Side-chain changes in a minibinder against HNT1

The target was adenosine 5'-monophosphoramidase HNT1, from Dikarya.

Target sequence: MSSRMASCIFCKIIKGDIPSFKLFENEKVFAFLDINPLSRGHSLVIPKFHGEKLHDIPDDSLNEILPVAKKIAQAVGAKDYNILQNNGAIAHQVVPHVHFHMIPKPNETEGLGVKWPMQETDMDKLKALFEDIKSKM

Starting binder sequence: GEELRGLSLEERLRIMEEKFRPLFEKFAKTGDADDYFAIFREEYAFVNAAANDDEERFELLRFFYELLERFLAQ

Structure prediction before any mutation:
Amino acid sequence: MSSRMASCIFCKIIKGDIPSFKLFENEKVFAFLDINPLSRGHSLVIPKFHGEKLHDIPDDSLNEILPVAKKIAQAVGAKDYNILQNNGAIAHQVVPHVHFHMIPKPNETEGLGVKWPMQETDMDKLKALFEDIKSKM
Amino acid sequence: GEELRGLSLEERLRIMEEKFRPLFEKFAKTGDADDYFAIFREEYAFVNAAANDDEERFELLRFFYELLERFLAQ
Repeated sequence: MSSRMASCIFCKIIKGDIPSFKLFENEKVFAFLDINPLSRGHSLVIPKFHGEKLHDIPDDSLNEILPVAKKIAQAVGAKDYNILQNNGAIAHQVVPHVHFHMIPKPNETEGLGVKWPMQETDMDKLKALFEDIKSKM
Repeated sequence: GEELRGLSLEERLRIMEEKFRPLFEKFAKTGDADDYFAIFREEYAFVNAAANDDEERFELLRFFYELLERFLAQ
């Protein structure tokens, strides 16, 4: 176990060394309430496998994440909500352990605020980007 | 409050460290869930009082979790 895992807040929550309001747990997934929520019912669904970014997590540790988030959203009674997973500091990842937020959006002011700064684009450049990406898939 | 928002970000981060160190130490001594939850209650209050905008809110939150992580590594 790396020293990163030993100091990871989410790893300690999974282990039971730090208290949490647990909503779900199986062999690969742990889910609990966010204690500084953006809205009522804001929850975290995380892989037990410790990895900083999405691409560090084995696929089989991700397979059950969204089904669990869906179950929690239904249990909260959230009609509108966001699912958010951030990778890296610029993308506002604060805890370096992959976590998926389920954030209810009960009205215009509570929940996740999103900026949508659309960029103008050139269609020729967009087509070139498409071909580049497809070649690496 | 408003005094915090008038300080440089660097000074606000130093104030945060001074404020939260004894709260972390209390939780380490007691192991009490209530002391752990009290830390996050104080974090909410501090970040709301000290942040001038959403970007500073994330900067303060990042620093808070860095402090907590360093404490947990001990």

All structures and binding effects described here were predicted by computation, and none was measured in an experiment.

Round 1. The change F58M, in binder helix 4, was computed to be unfavorable, and the starting design was kept. Both side chains rested against H92 in a target loop, so the flat phenyl ring may simply have fitted the histidine better than a flexible methionine did.

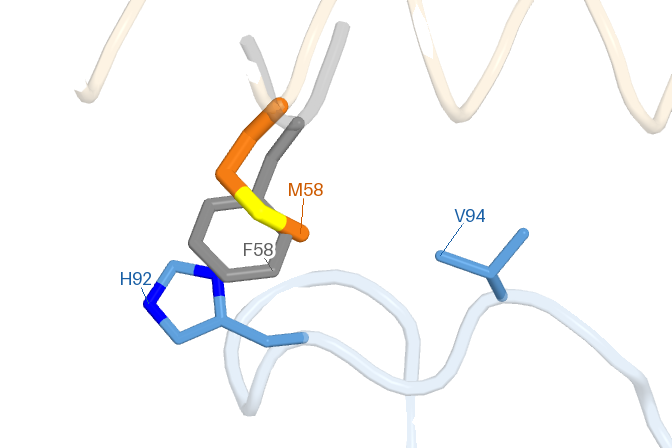
F58M, with the old side chain in gray, the new one in orange and target residues H92 and V94 in blue. These views use one predicted model apiece and draw its polar contacts as dashes; the description keeps to bonds found in a majority of the models.

Round 2. F37R+Y44F+A73T was far inferior by the score and was dropped. Binder F37 had lain against target P19 and F21, while Y44 and A73 had only grazed target N36 and S7, respectively. The variant could not be placed reliably on the target. A charge facing a nonpolar patch was a plausible cause, but the arginine was not tested alone.

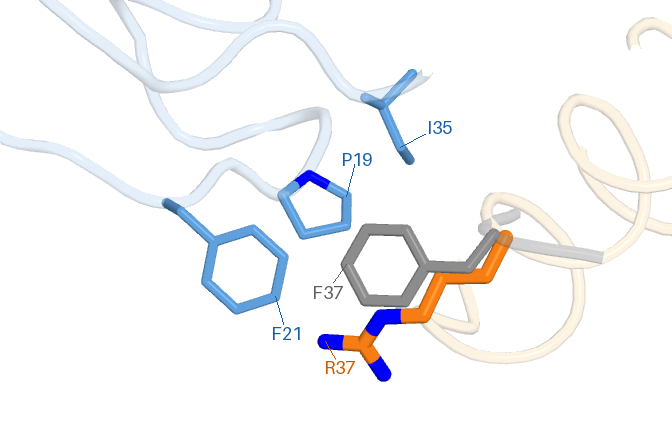
F37R beside target P19, F21 and I35.

Round 3. F37V was inferior to the starting design by the score. The valine, on helix 3, gave up the ring's contacts with target P19 and F21 and only brushed target I35. It was probably too short to cover these hydrophobic loop residues, and phenylalanine stayed.

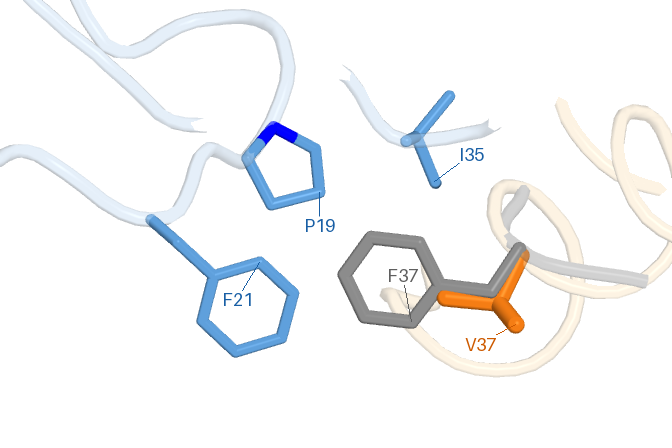
F37V with target P19, F21 and I35.

Round 4. F40M+L72Y+A73L was computed to be about neutral and was not adopted. Binder M40 kept the contact with target I35 and added a backbone hydrogen bond to target N36. L72 had touched target S7, I9, K12 and I18; tyrosine retained only I18, while the neighboring L73 reached target S7, C8 and K12. Binder F37 also met target I35, and binder L61 met target V94. Gains and losses may have cancelled.

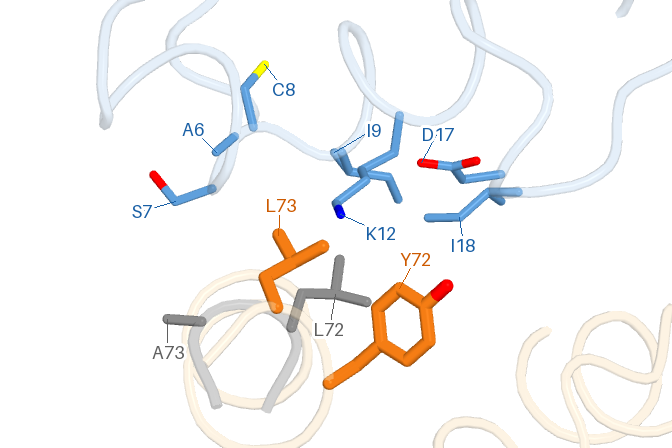
L72Y+A73L among target S7, C8, I9, K12 and I18.

Round 5. F37Y+A45R+L68F was superior by the score and became the best design so far. Y37 stayed against target F21 but left P19, F68 put a larger side chain on target I9, and position 45 had no lasting contact before or after. Binder F27 gained target I18 as binder L72 lost it, and binder Y36 gained target I35. Fuller hydrophobic packing was a reasonable explanation, although no single change could be credited.

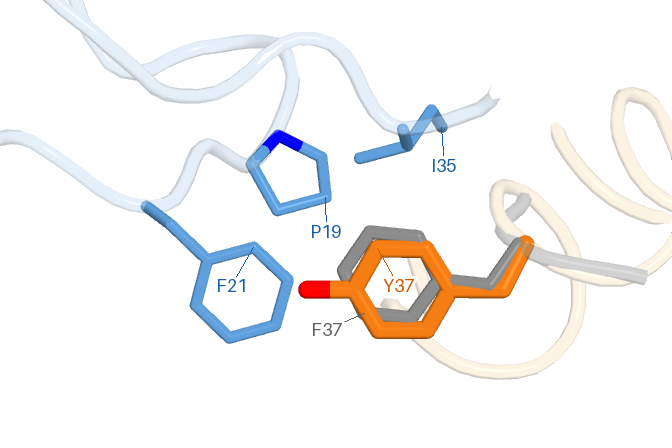
F37Y near target P19, F21 and I35.

Round 6. E69A, made on this new design, was computed to be unfavorable and was set aside. The glutamate had formed a salt bridge with target R4 and leaned on target P96, whereas alanine scarcely reached target S7. Loss of the charge pair, the packing or both probably accounted for the result.

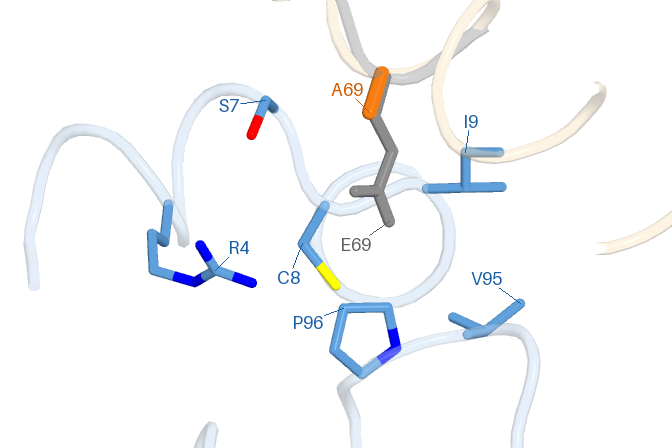
E69A with target R4, S7, I9 and P96.

Round 7. By the score, R62K+Y65M+L72V was far inferior, and it was discarded. Binder R62 had hydrogen-bonded to the backbone of target A89, but lysine only skimmed target V94. Y65 had spanned target I9, V94 and V95, of which methionine kept V94 alone. V72 lost the leucine's contacts with target S7, I9 and K12. Contacts also came and went elsewhere, with the backbone hydrogen bond from binder F40 to target N36 among the losses. The thinning of contacts along helix 4 was the likely cause.

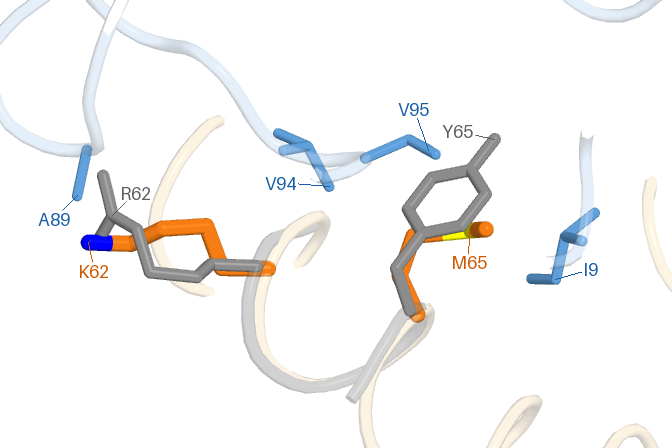
R62K+Y65M facing target I9, A89, V94 and V95.

Round 8. Y37T was computed to be unfavorable, so tyrosine remained. Its ring had sat against target F21, whereas threonine made only a glancing contact with target I35. As with valine in round 3, a short, branched side chain seemed unable to supply the reach of an aromatic ring.

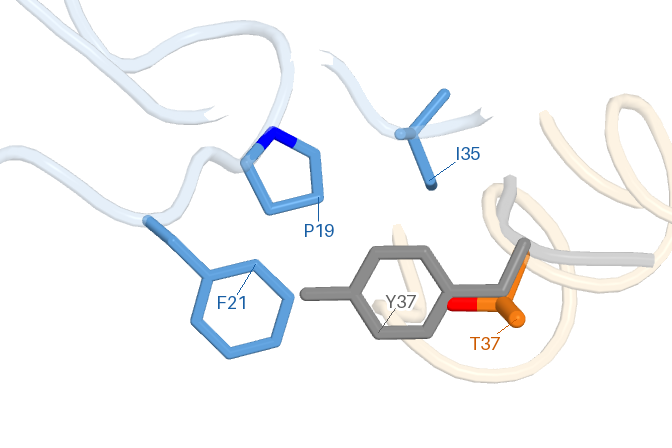
Y37T beside target P19, F21 and I35.

Round 9. E43L was level with the best design so far by the score and was not carried forward. The glutamate's hydrogen bond to target N36 gave way to a faint touch, while binder F40 gained packing against that asparagine. Either the hydrogen bond contributed little, as is common where water competes, or the new packing compensated.

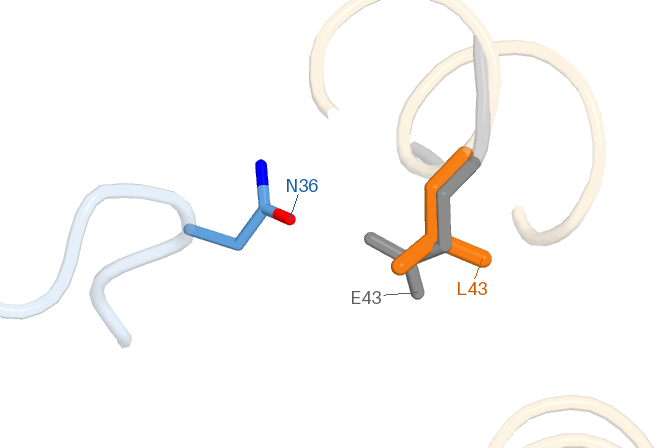
E43L next to target N36.

Round 10. F27E+E43T+F68N was computed to be highly unfavorable and was rejected. Binder F27 had covered target I18 and P19, E43 had hydrogen-bonded to target N36, and F68 had rested on target I9. No dependable binding arrangement emerged for the variant. Charged or polar groups are costly to bury against nonpolar residues, so replacing the rings was a likely cause, though the changes were not separated.

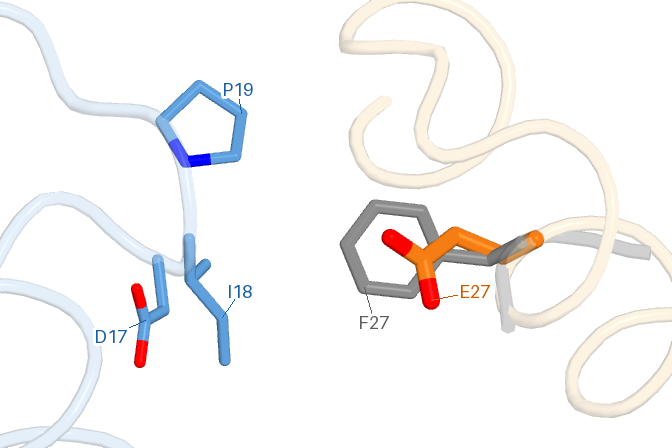
F27E, with the variant laid onto the earlier design's pose, near target D17, I18 and P19.

Round 11. The combination Y37M+F40Y+Y44K was far inferior by the score and went no further. Position 37 exchanged target F21 for I35. Binder Y40 still touched I35 but lacked the backbone hydrogen bond to target N36, which position 44 only grazed in either form. Binder R62 gained packing on target A89, and binder L72 lost target S7. Removal of the ring at 37 fitted the earlier results, but the added hydroxyl at 40 or the lysine could also have mattered.

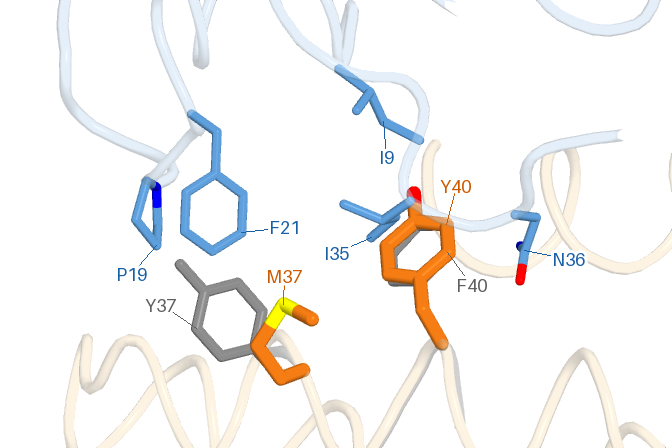
Y37M+F40Y with target P19, F21, I35 and N36.

Round 12. F40M alone was computed to be favorable, and the variant became the best design so far. Like phenylalanine, methionine lay against target I35 and made the backbone hydrogen bond to target N36. Nearby, binder Y37 took over from binder Y36 in contacting I35. The flexible chain may have let helix 3 settle better around that isoleucine. In round 4, the accompanying changes or the different parent design may have hidden this benefit.

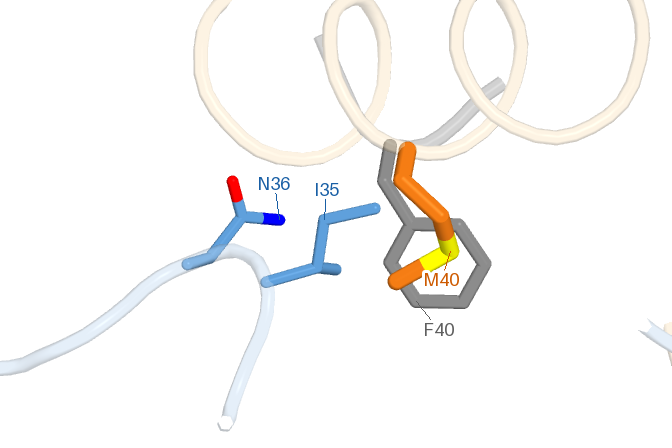
F40M against target I35 and N36.

Round 13. A33F+E69F+L72R was greatly inferior by the score and was abandoned. In the best design so far, A33 touched target P19, E69 now lay against target I9, and L72 met target S7, I9 and K12. The variant's position on the target was too uncertain to assign contacts. Crowding by the new rings and repulsion between the arginine and target K12 were both possible.

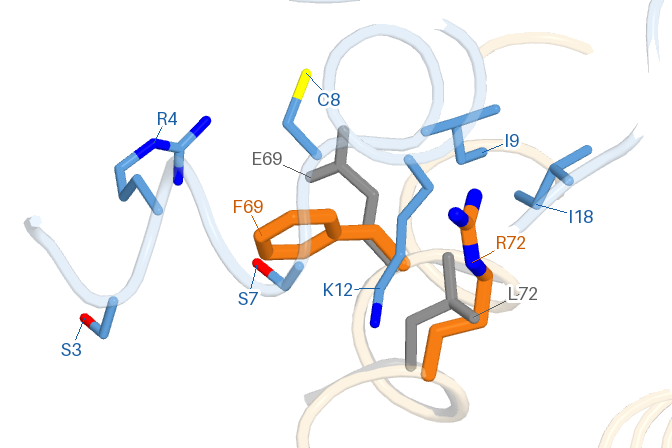
E69F+L72R, with the variant laid onto the earlier design's pose, near target R4, S7, I9 and K12.

Round 14. Y36V+F58L+E69L was computed to be strongly unfavorable and was not kept. V36 still touched target I18 and P19, L58 still touched target H92, and L69 added target S7 and C8 to I9. Binder L72, however, lost S7 and I9, while binder R62 gained a hydrogen bond to the backbone of target Q93. These contacts did not explain so large a decline, although the loss of aromatic surface at 36 and 58 may have contributed.

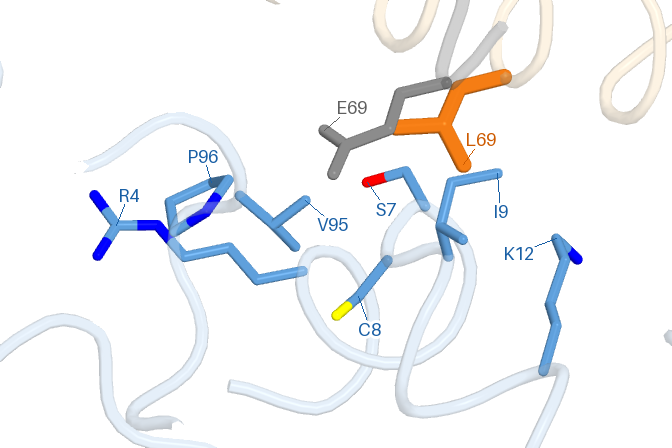
E69L among target R4, S7, C8 and I9.

Round 15. By the score, R41I was inferior, and arginine was retained. Neither residue at this helix 3 position had a persistent contact with the target, and binder E55 even gained a hydrogen bond to target H92. The contacts left the result unexplained.

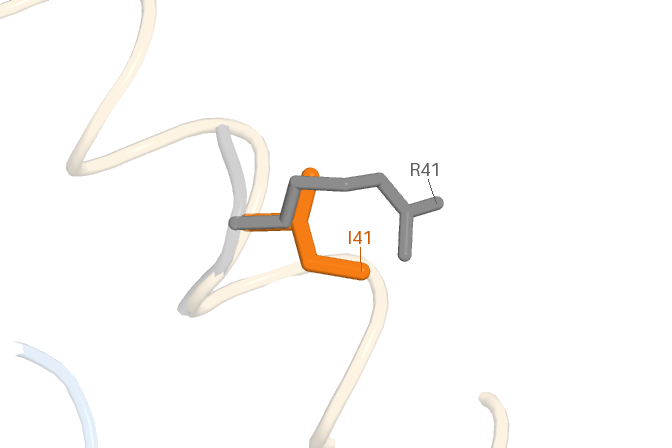
R41I, with no target residue close enough to be drawn.

Round 16. R57T was computed to make essentially no difference and was not adopted. This helix 4 position had no regular partner on the target as arginine or as threonine, which was consistent with its tolerating the loss of length and charge.

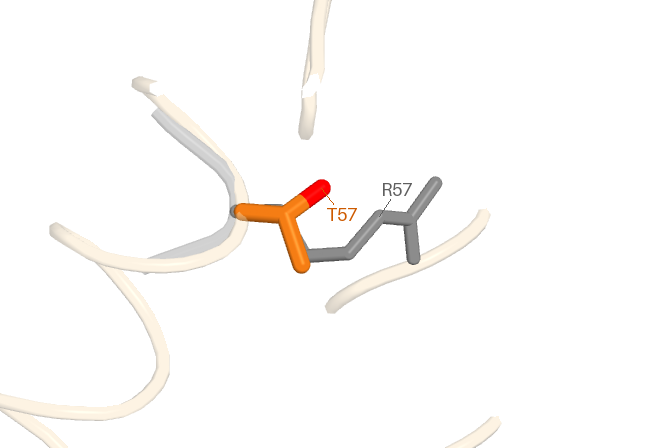
R57T, with no target residue within drawing distance.

Round 17. L23K left the score about where it was, and leucine stayed. Neither side chain, on helix 2, engaged the target steadily. Binder E55 gained a hydrogen bond to target H92 and binder L72 reached target I18, but these extra contacts brought no predicted advantage.

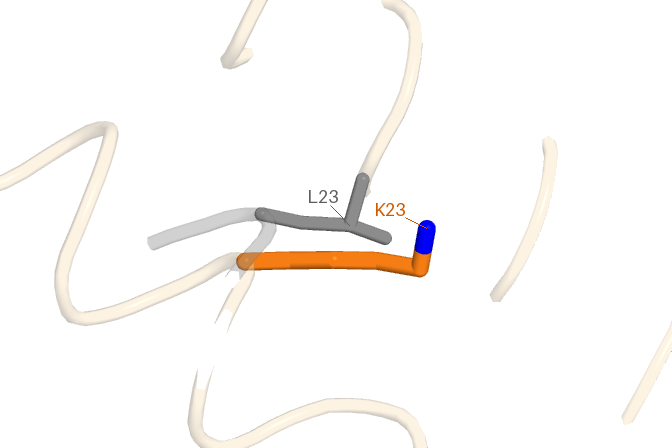
L23K, with no target residue near enough to be shown.

Round 18. Y36M was computed to be unfavorable, so tyrosine was kept. Both side chains lay against target I18 and P19. As at position 58, methionine preserved the partners without matching the ring, perhaps because a broad, rigid face covered them more closely.

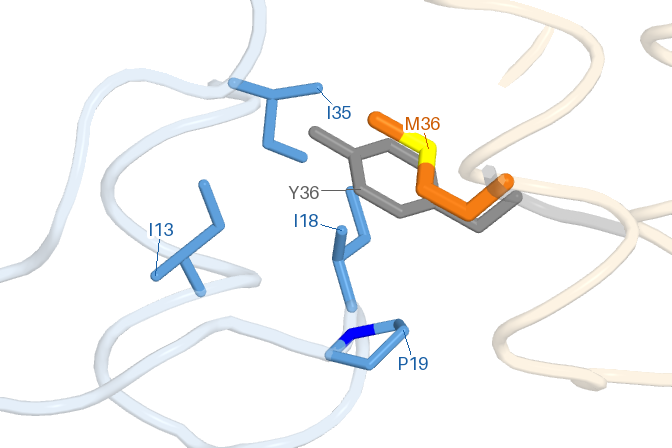
Y36M with target I13, I18, P19 and I35.

The best design overall came from round 12 and carried F37Y+F40M+A45R+L68F. It was far superior to the starting design by the score, and its interface was predicted with confidence.

Final binder sequence: GEELRGLSLEERLRIMEEKFRPLFEKFAKTGDADDYYAIMREEYRFVNAAANDDEERFELLRFFYELFERFLAQ

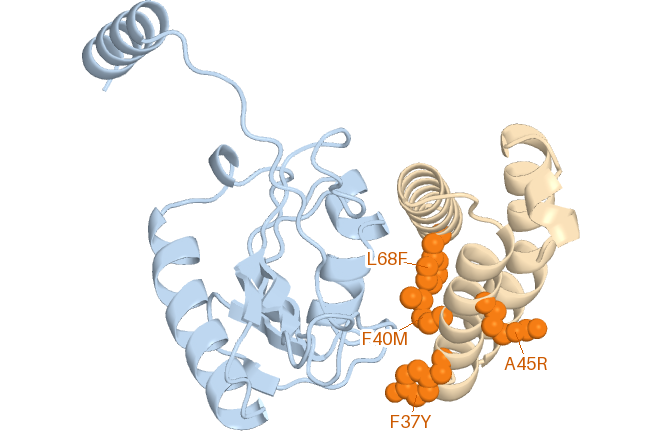
The final complex, with the target in pale blue, the binder in pale orange and the side chains that differ from the start as orange spheres.

The predictions favored a broad hydrophobic face, rich in aromatic rings, on binder helices 3 and 4. On helix 3, this meant tyrosine at 36 against target I18 and P19, an aromatic ring at 37 against target F21, and methionine in preference to phenylalanine at 40, against target I35 and with a backbone hydrogen bond to target N36. Binder F27 and the small A33 completed the cover of I18 and P19.

On helix 4, phenylalanine was preferred to methionine at 58, against target H92. Binder Y65, F68, E69 and L72 gathered around target I9, with L61 and Y65 meeting target V94, although the evidence for 65, 68 and 72 came only from combined changes. Glutamate was preferred to alanine at 69, even though its salt bridge to target R4 was absent from the final model. The hydrogen bond from binder E43 appeared replaceable.

The predictions disfavored short side chains at binder position 37, methionine in place of the rings at 36 and 58, and isoleucine at 41. Combinations that put charged or polar residues into the hydrophobic face, or removed rings from it, were among the least favorable.